Substitutions in a minibinder against a BolA family regulator

The target is a BolA family transcriptional regulator from Pseudomonadota: MLHPEQVKSLIENVIPCEFVAVEGDGHHFFAQIVSAEFEGKNRLTRHRLIKDGLAAQLVSNELHALSISVAATPAEWAAKQSA

The starting binder is a 94-residue miniprotein: GLNLDLSDLDEYEQEFVKEVAKELEEHAEDTIRENPGGVSEREINRVKRDMIEYIKDELRLARSFSRRQRRRMLRHLIRVFRELMRRLRRRLNQ

Predicted starting complex, target first:
Amino acid sequence: MLHPEQVKSLIENVIPCEFVAVEGDGHHFFAQIVSAEFEGKNRLTRHRLIKDGLAAQLVSNELHALSISVAATPAEWAAKQSA
Amino acid sequence: GLNLDLSDLDEYEQEFVKEVAKELEEHAEDTIRENPGGVSEREINRVKRDMIEYIKDELRLARSFSRRQRRRMLRHLIRVFRELMRRLRRRLNQ
């Protein structure tokens, strides 16, 4: 069974992240991910990057239980916080 | 939003389809917002490719579902895709 802290660590292994927050109940997880690596990539490409990287690390088929609620660059994230 | 009739799917299939549909819709809406004067044919074709590839990748990674389950989910996602393409083409610039 995965815990939010484990999911957070897996995401951080995919790409360098300025910020990762994960919530969940062991079955469904919600992730906020901020990374400069998202620059120049649309929303769908950002999600694929994360989910492909997680699939490479996971033994079980738990990808369908992860919702990425935020996938933003640091600039996008900063703009949202100042709004 | 999208009006989705998912009554033929179980709880986990519905969650999968809803999450994928949400991201497809947001991508289409992002594109519309980024082009307030209208969306070019080039942009529409780019979004089309993005959505098709996303659907394919999401289903490929959905290893907990059987091939039959993935086929049912795909049928719904194709309907979503077609509706979003209609929405984009209504914004085609002249």
């Amino acid at each position: 069974m995965l815990h939010p802290e484990q999911v957070k660590s897996l995401i951080e292994n995919v790409i360098p992240c300025e910020f990762v927050a994960v919530e969940g109940d062991g079955h469904h997880f919600f992730a906020q991910i901020v990374s400069a690596e998202f620059e120049g990539k649309n929303r769908l490409t950002r999600h694929r990057l994360i989910k492909d990287g997680l699939a490479a690390q996971l033994v079980s088929n738990e990808l369908h239980a992860l919702s990425i609620s935020v996938a933003a660059t640091p600039a996008e994230w900063a703009a949202k916080q100042s709004a | 939003g999208l009006n989705l009739d998912l009554s033929d799917l179980d709880e986990y299939e519905q969650e999968f389809v809803k999450e994928v549909a949400k991201e497809l819709e947001e991508h289409a809406e992002d594109t519309i917002r980024e082009n307030p004067g209208g969306v070019s044919e080039r942009e529409i074709n780019r979004v089309k490719r993005d959505m098709i590839e996303y659907i394919k990748d999401e289903l490929r990674l959905a290893r907990s579902f059987s091939r039959r389950q993935r086929r049912r989910m795909l049928r719904h996602l194709i309907r979503v895709f077609r509706e979003l393409m209609r929405r984009l083409r209504r914004r085609l610039n002249q």

The site centres on a largely basic target helix, where R43, H47, R48, K51 and D52 lie alongside the hydrophobic L44. Target N42, N61 and H64 in loops and S67 on a strand form the rim. The binder covers this face with helix 1, helix 2 and the loop that follows. All structures and outcomes here are computed rather than measured, with each effect taken from a comparison of predicted interfaces. Each mutant is built on the best design so far, the baseline, and judged against it.

1. D30E in binder helix 1 is expected to lower affinity for the target. The aspartate forms a salt bridge with target R43, whereas the glutamate only grazes it. The charge is unchanged, so the extra methylene probably places the carboxylate less well in this setting. The starting design remains the baseline.

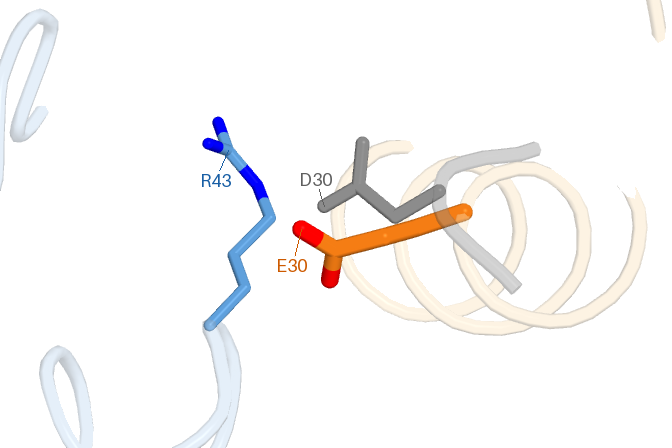
Binder D30E beside target R43, with the old side chain in gray, the new one in orange and target residues in blue. In every panel, a dashed line is a polar contact in that particular model; the text counts only contacts that most of the models share.

2. For the M51Q and S64H double mutant, the predicted verdict is inconsequential. In binder helix 2, glutamine 51 brushes target L44 as lightly as methionine does. In the loop, the new histidine still rests against target N61 and trades serine's hydrogen bond to target H64 for packing. Neither substitution is kept.

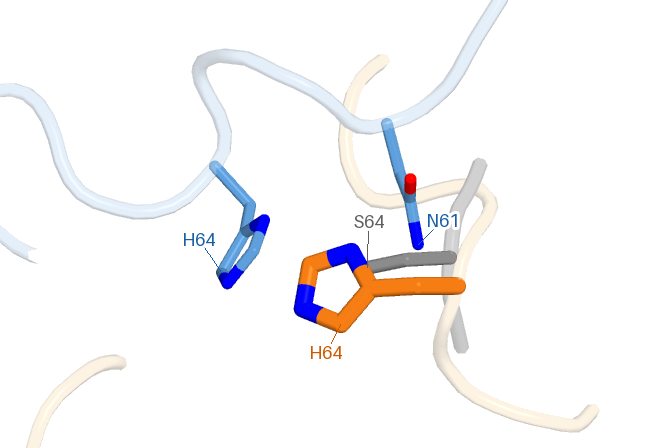
Binder S64H with target N61 and H64.

3. Relative to the baseline, L24Y with E58D probably binds far worse. Binder L24 in helix 1 lies at the edge of target L44, and E58 in helix 2 pairs with target K51. The mutant cannot be placed reliably, so there are no new contacts to read. A crowded tyrosine or a shortened acid could be responsible, and both are dropped.

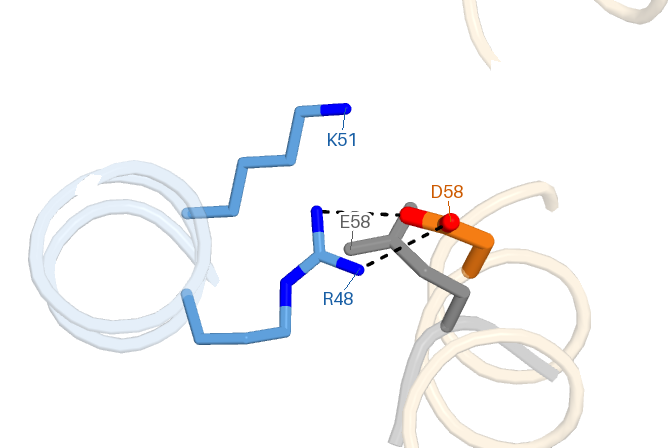
Binder E58D with target R48 and K51.

4. E23R in binder helix 1 is expected to leave affinity intact. Arginine gives up the salt bridge to target R43 and the hydrogen bond to target H47, but still lies against that histidine. Tolerance of a charge reversal suggests that the salt bridge contributes little overall. The baseline keeps its glutamate.

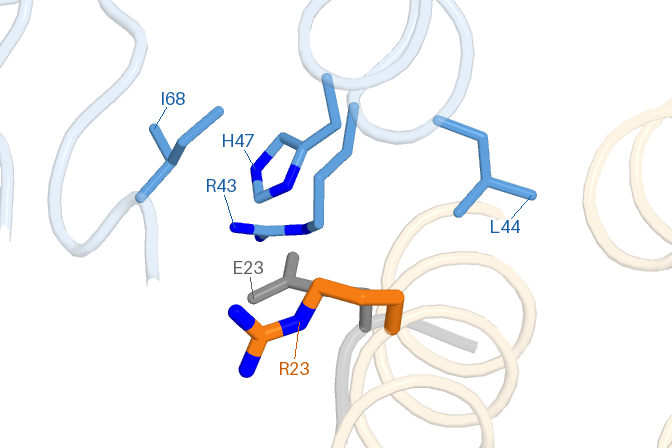
Binder E23R among target R43, L44, H47 and I68.

5. The E19K mutant, also in helix 1, is computed to be neutral. It loses a hydrogen bond to target S67 and brings a positive charge near target K51. Both look unfavourable, so I infer that this rim position is only weakly constrained. The lysine is not carried forward.

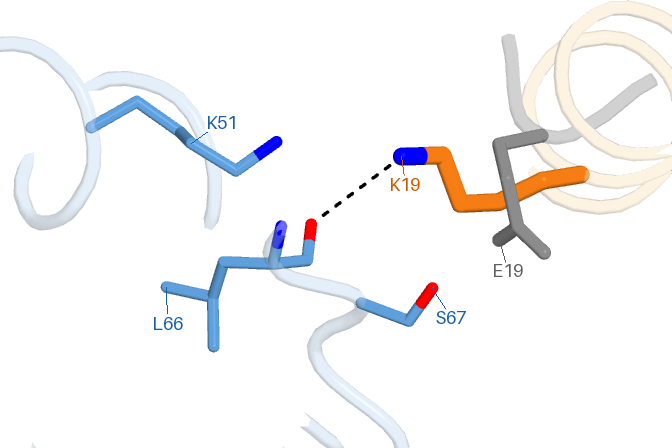
Binder E19K with target K51, L66 and S67.

6. Compared with the baseline, M51F is predicted to bind about the same. Phenylalanine reaches from binder helix 2 to settle against target L44, which methionine only skims. Extra hydrophobic contact here apparently brings no net benefit, and methionine stays.

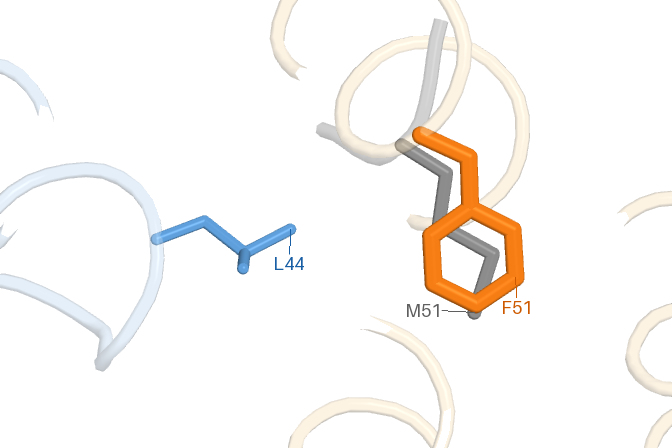
Binder M51F next to target L44.

7. E53L in binder helix 2 is expected to raise affinity. The glutamate makes marginal contact with target R48 and the leucine has no consistent partner, so the contacts do not explain the gain. Leucine may favour the helix, or ease repulsion among the binder's neighbouring acids, D50 and D57. This mutant becomes the baseline.

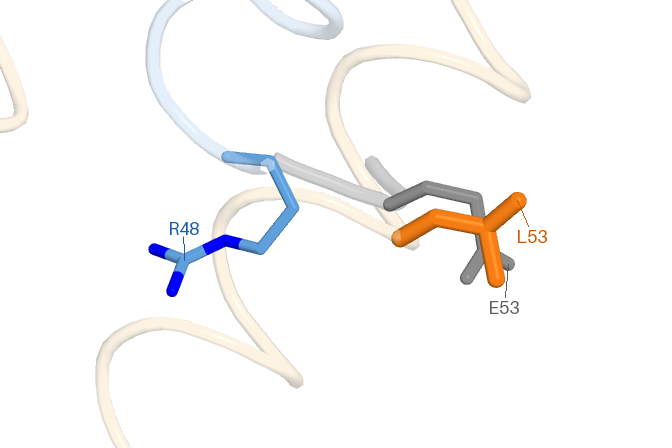
Binder E53L next to target R48.

8. For D30W with Y54L, the predicted verdict is severely detrimental. In the baseline, binder D30 pairs with target R43, while Y54 in helix 2 covers target L44 and H47. The mutant has no dependable docking arrangement. Losing the charge, the tyrosine ring or both could account for that, and the pair is discarded.

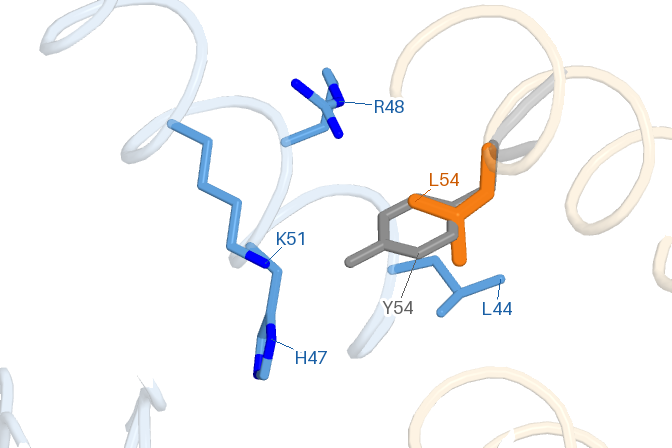
Binder Y54L, laid onto the baseline pose, with target L44, H47, R48 and K51.

9. Against the baseline, E26L in helix 1 is predicted to bind equally well. Leucine forfeits the salt bridge to target R43 but still leans on that side chain, suggesting that packing is enough here. Elsewhere, binder E19 picks up a hydrogen bond to target S67, and binder S64 meets target H64. The baseline is unchanged.

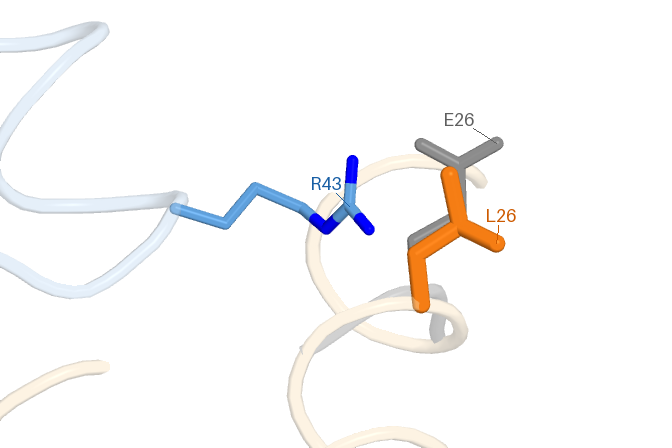
Binder E26L beside target R43.

10. Y54E in binder helix 2 is expected to lower affinity sharply. The tyrosine lies across target L44 and H47, and with glutamate no convincing complex emerges. A carboxylate is presumably a poor replacement for a broad ring against this partly hydrophobic patch. As a single substitution, this shows that position 54 matters in its own right. Tyrosine stays.

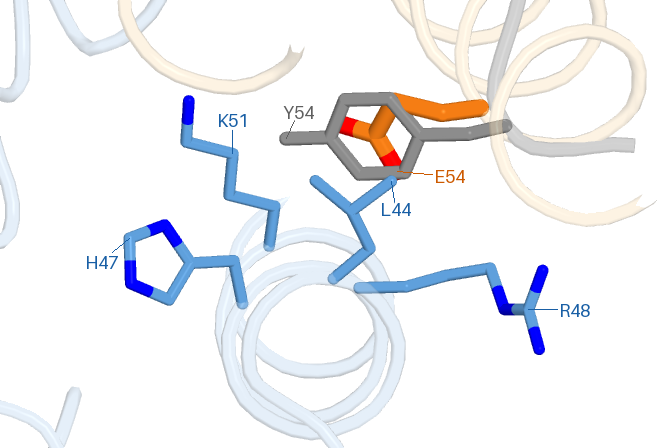
Binder Y54E with target L44, H47, R48 and K51.

11. The D57Y mutant, in helix 2, is computed to be strongly detrimental. Aspartate rests against target R48, whereas tyrosine lies on target K51 and D52, hydrogen bonding to their backbone and to the D52 side chain. Binder Y54 gains a hydrogen bond to target H47, but binder R60 loses its salt bridge to target D52. The bulky ring probably forces a poorer fit despite the new contacts, and it is not kept.

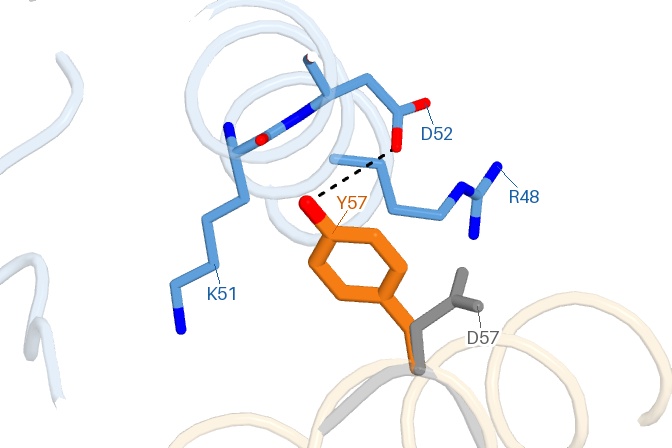
Binder D57Y with target R48, K51 and D52, the old binder laid onto the new pose.

12. Relative to the baseline, E23Q is predicted to bind better. Glutamine stays against target H47, although glutamate's hydrogen bond to it is absent in this model. Over on helix 2, binder L53 now meets target R48 and binder L61 reaches target L58. A neutral side chain of the same size may let the helices seat more comfortably. Q23 joins the baseline.

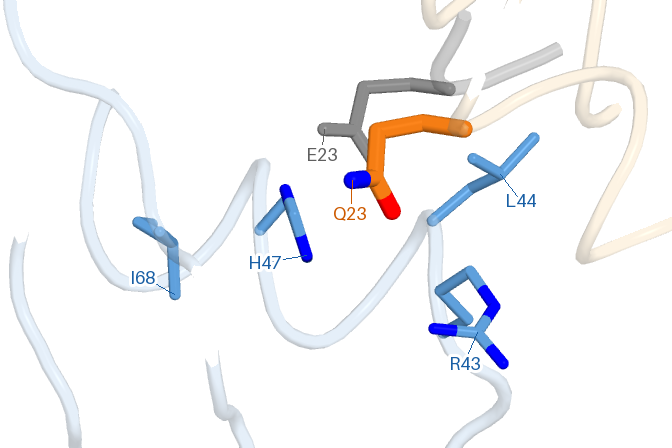
Binder E23Q among target R43, L44, H47 and I68.

13. Y12D in binder helix 1 is expected to raise affinity. Tyrosine just brushes the target's H27, and aspartate holds no lasting contact, while binder E19 gains packing against target S67. The local contacts offer no clear explanation, though an acid near the start of a helix can stabilise it. D12 is carried forward.

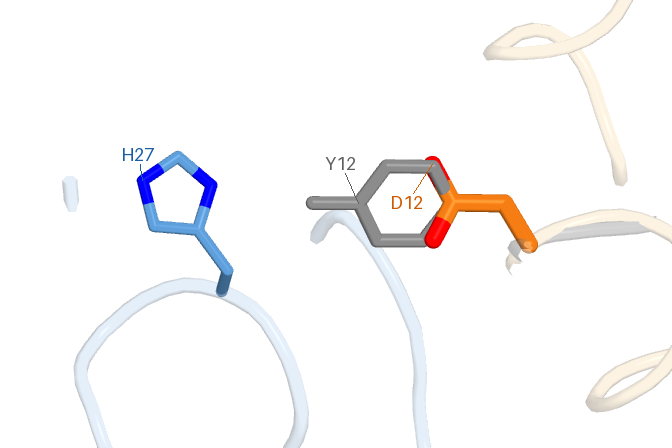
Binder Y12D near target H27.

14. For L24V in helix 1, the computed verdict is inconsequential. Although smaller, valine sits against target L44, which leucine hardly reaches, implying a small local adjustment. As at binder position 51, closer contact with this leucine brings no predicted reward. The baseline retains L24.

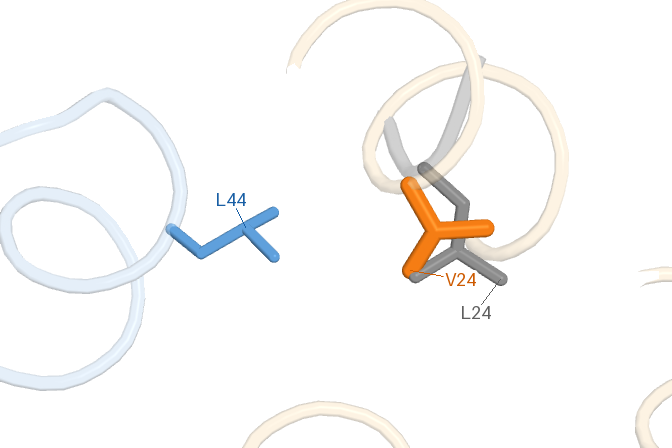
Binder L24V next to target L44.

15. On the present baseline, D30E is predicted to bind about the same. This time glutamate preserves the salt bridge to target R43, and binder Q23 adds a hydrogen bond to that arginine. Comparison with mutant 1 suggests that the longer acid is acceptable when its surroundings let the pairing survive. Aspartate stays.

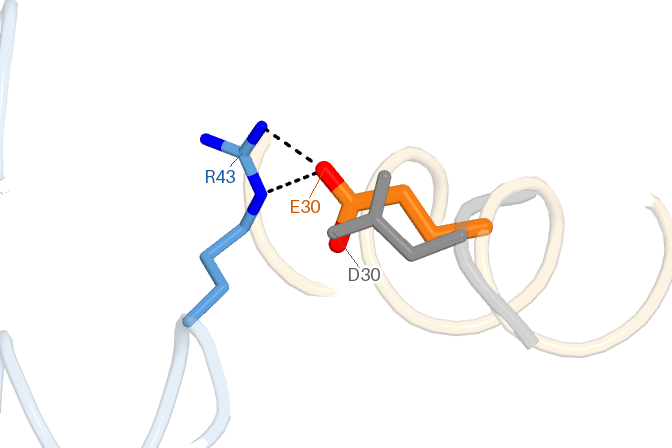
Binder D30E beside target R43.

16. Q23F in binder helix 1 is expected to reduce affinity greatly. In the current baseline, glutamine both lies against target H47 and hydrogen bonds to it, but with phenylalanine the binder finds no well-defined position. Since glutamate, arginine and glutamine are all accommodated, the likely problem is a rigid, nonpolar ring where a flexible polar chain fits. Glutamine is retained.

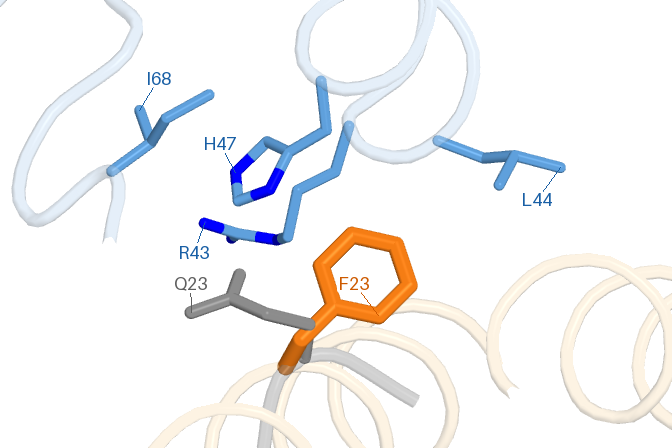
Binder Q23F among target R43, L44, H47 and I68.

17. The E26L and D57T double mutant is predicted to be beneficial. Binder L26 again keeps the packing against target R43 without the salt bridge. Binder T57 rests on target R48, replacing an aspartate that pairs with it but also sits near the like-charged target D52. Binder E19 loses its packing with target S67. E26L alone is neutral on an earlier baseline, so relief of repulsion at 57 is plausible, but D57T is not tested separately. Both enter the baseline.

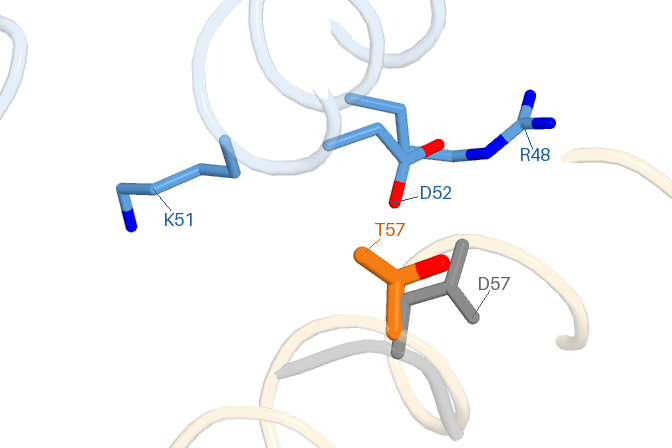
Binder D57T with target R48, K51 and D52.

18. Relative to the baseline, L24F with D50S is predicted to bind worse. Phenylalanine in helix 1 makes fuller contact with target L44, and serine in helix 2 preserves the hydrogen bond to target N42. However, binder Q23 loses its hydrogen bond to target H47. The ring may disturb its neighbour, but the cost cannot be assigned to either substitution. Neither is kept.

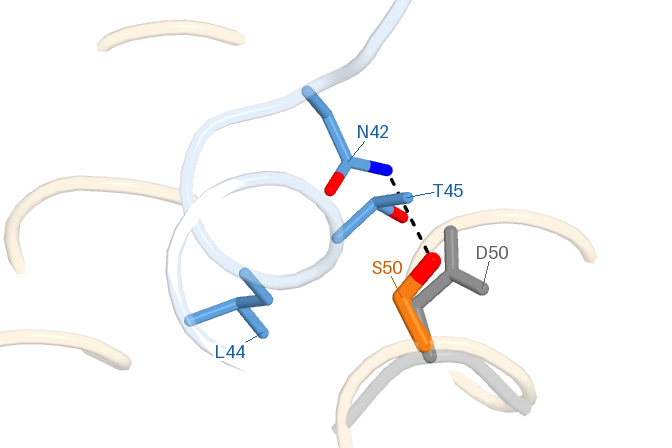
Binder D50S with target N42, L44 and T45.

The best design is mutant 17, which carries Y12D, E23Q, E26L, E53L and D57T. Its interface is confidently modelled, and it is predicted to bind far better than the start.

Its sequence is: GLNLDLSDLDEDEQEFVKEVAKQLELHAEDTIRENPGGVSEREINRVKRDMILYIKTELRLARSFSRRQRRRMLRHLIRVFRELMRRLRRRLNQ

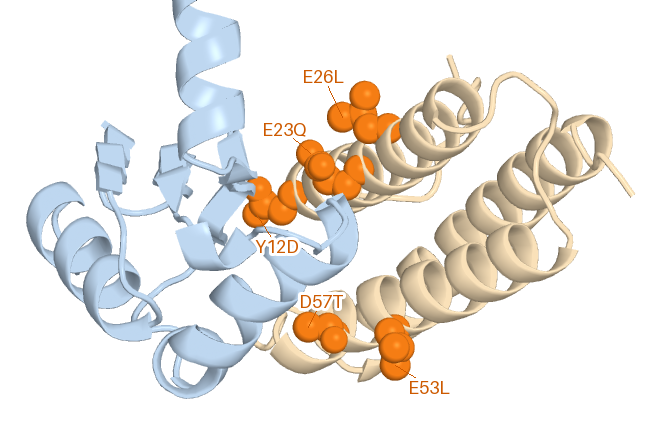
The final complex, with the target in pale blue, the binder in pale orange and side chains that differ from the start as orange spheres.

The predictions favour an aromatic centre, with binder Y54 spread over target L44, H47 and R48. Beside it, they prefer a flexible polar residue at binder 23, with glutamine the best of those tried against target H47, and an acid at 30 that can pair with target R43. Elsewhere the target's arginines accept uncharged partners: binder L26 lies on R43, and binder L53 and T57 on R48. Away from the main contact, aspartate is preferred to tyrosine at binder 12.

The rest of the modelled interface is less directly tested. Binder E58 and R60 form salt bridges with target K51 and D52, respectively. Binder D50 hydrogen bonds to target N42, binder H27 and M51 flank target L44, and binder L61 and R63 extend the packing to target A55, L58 and V59.

The predictions argue against an acid at binder 54, bulky rings at 23 or 57, and the combinations tried with an aromatic at 24. They also caution against assuming that every target arginine needs an opposing acid, or that an added contact means a better fit.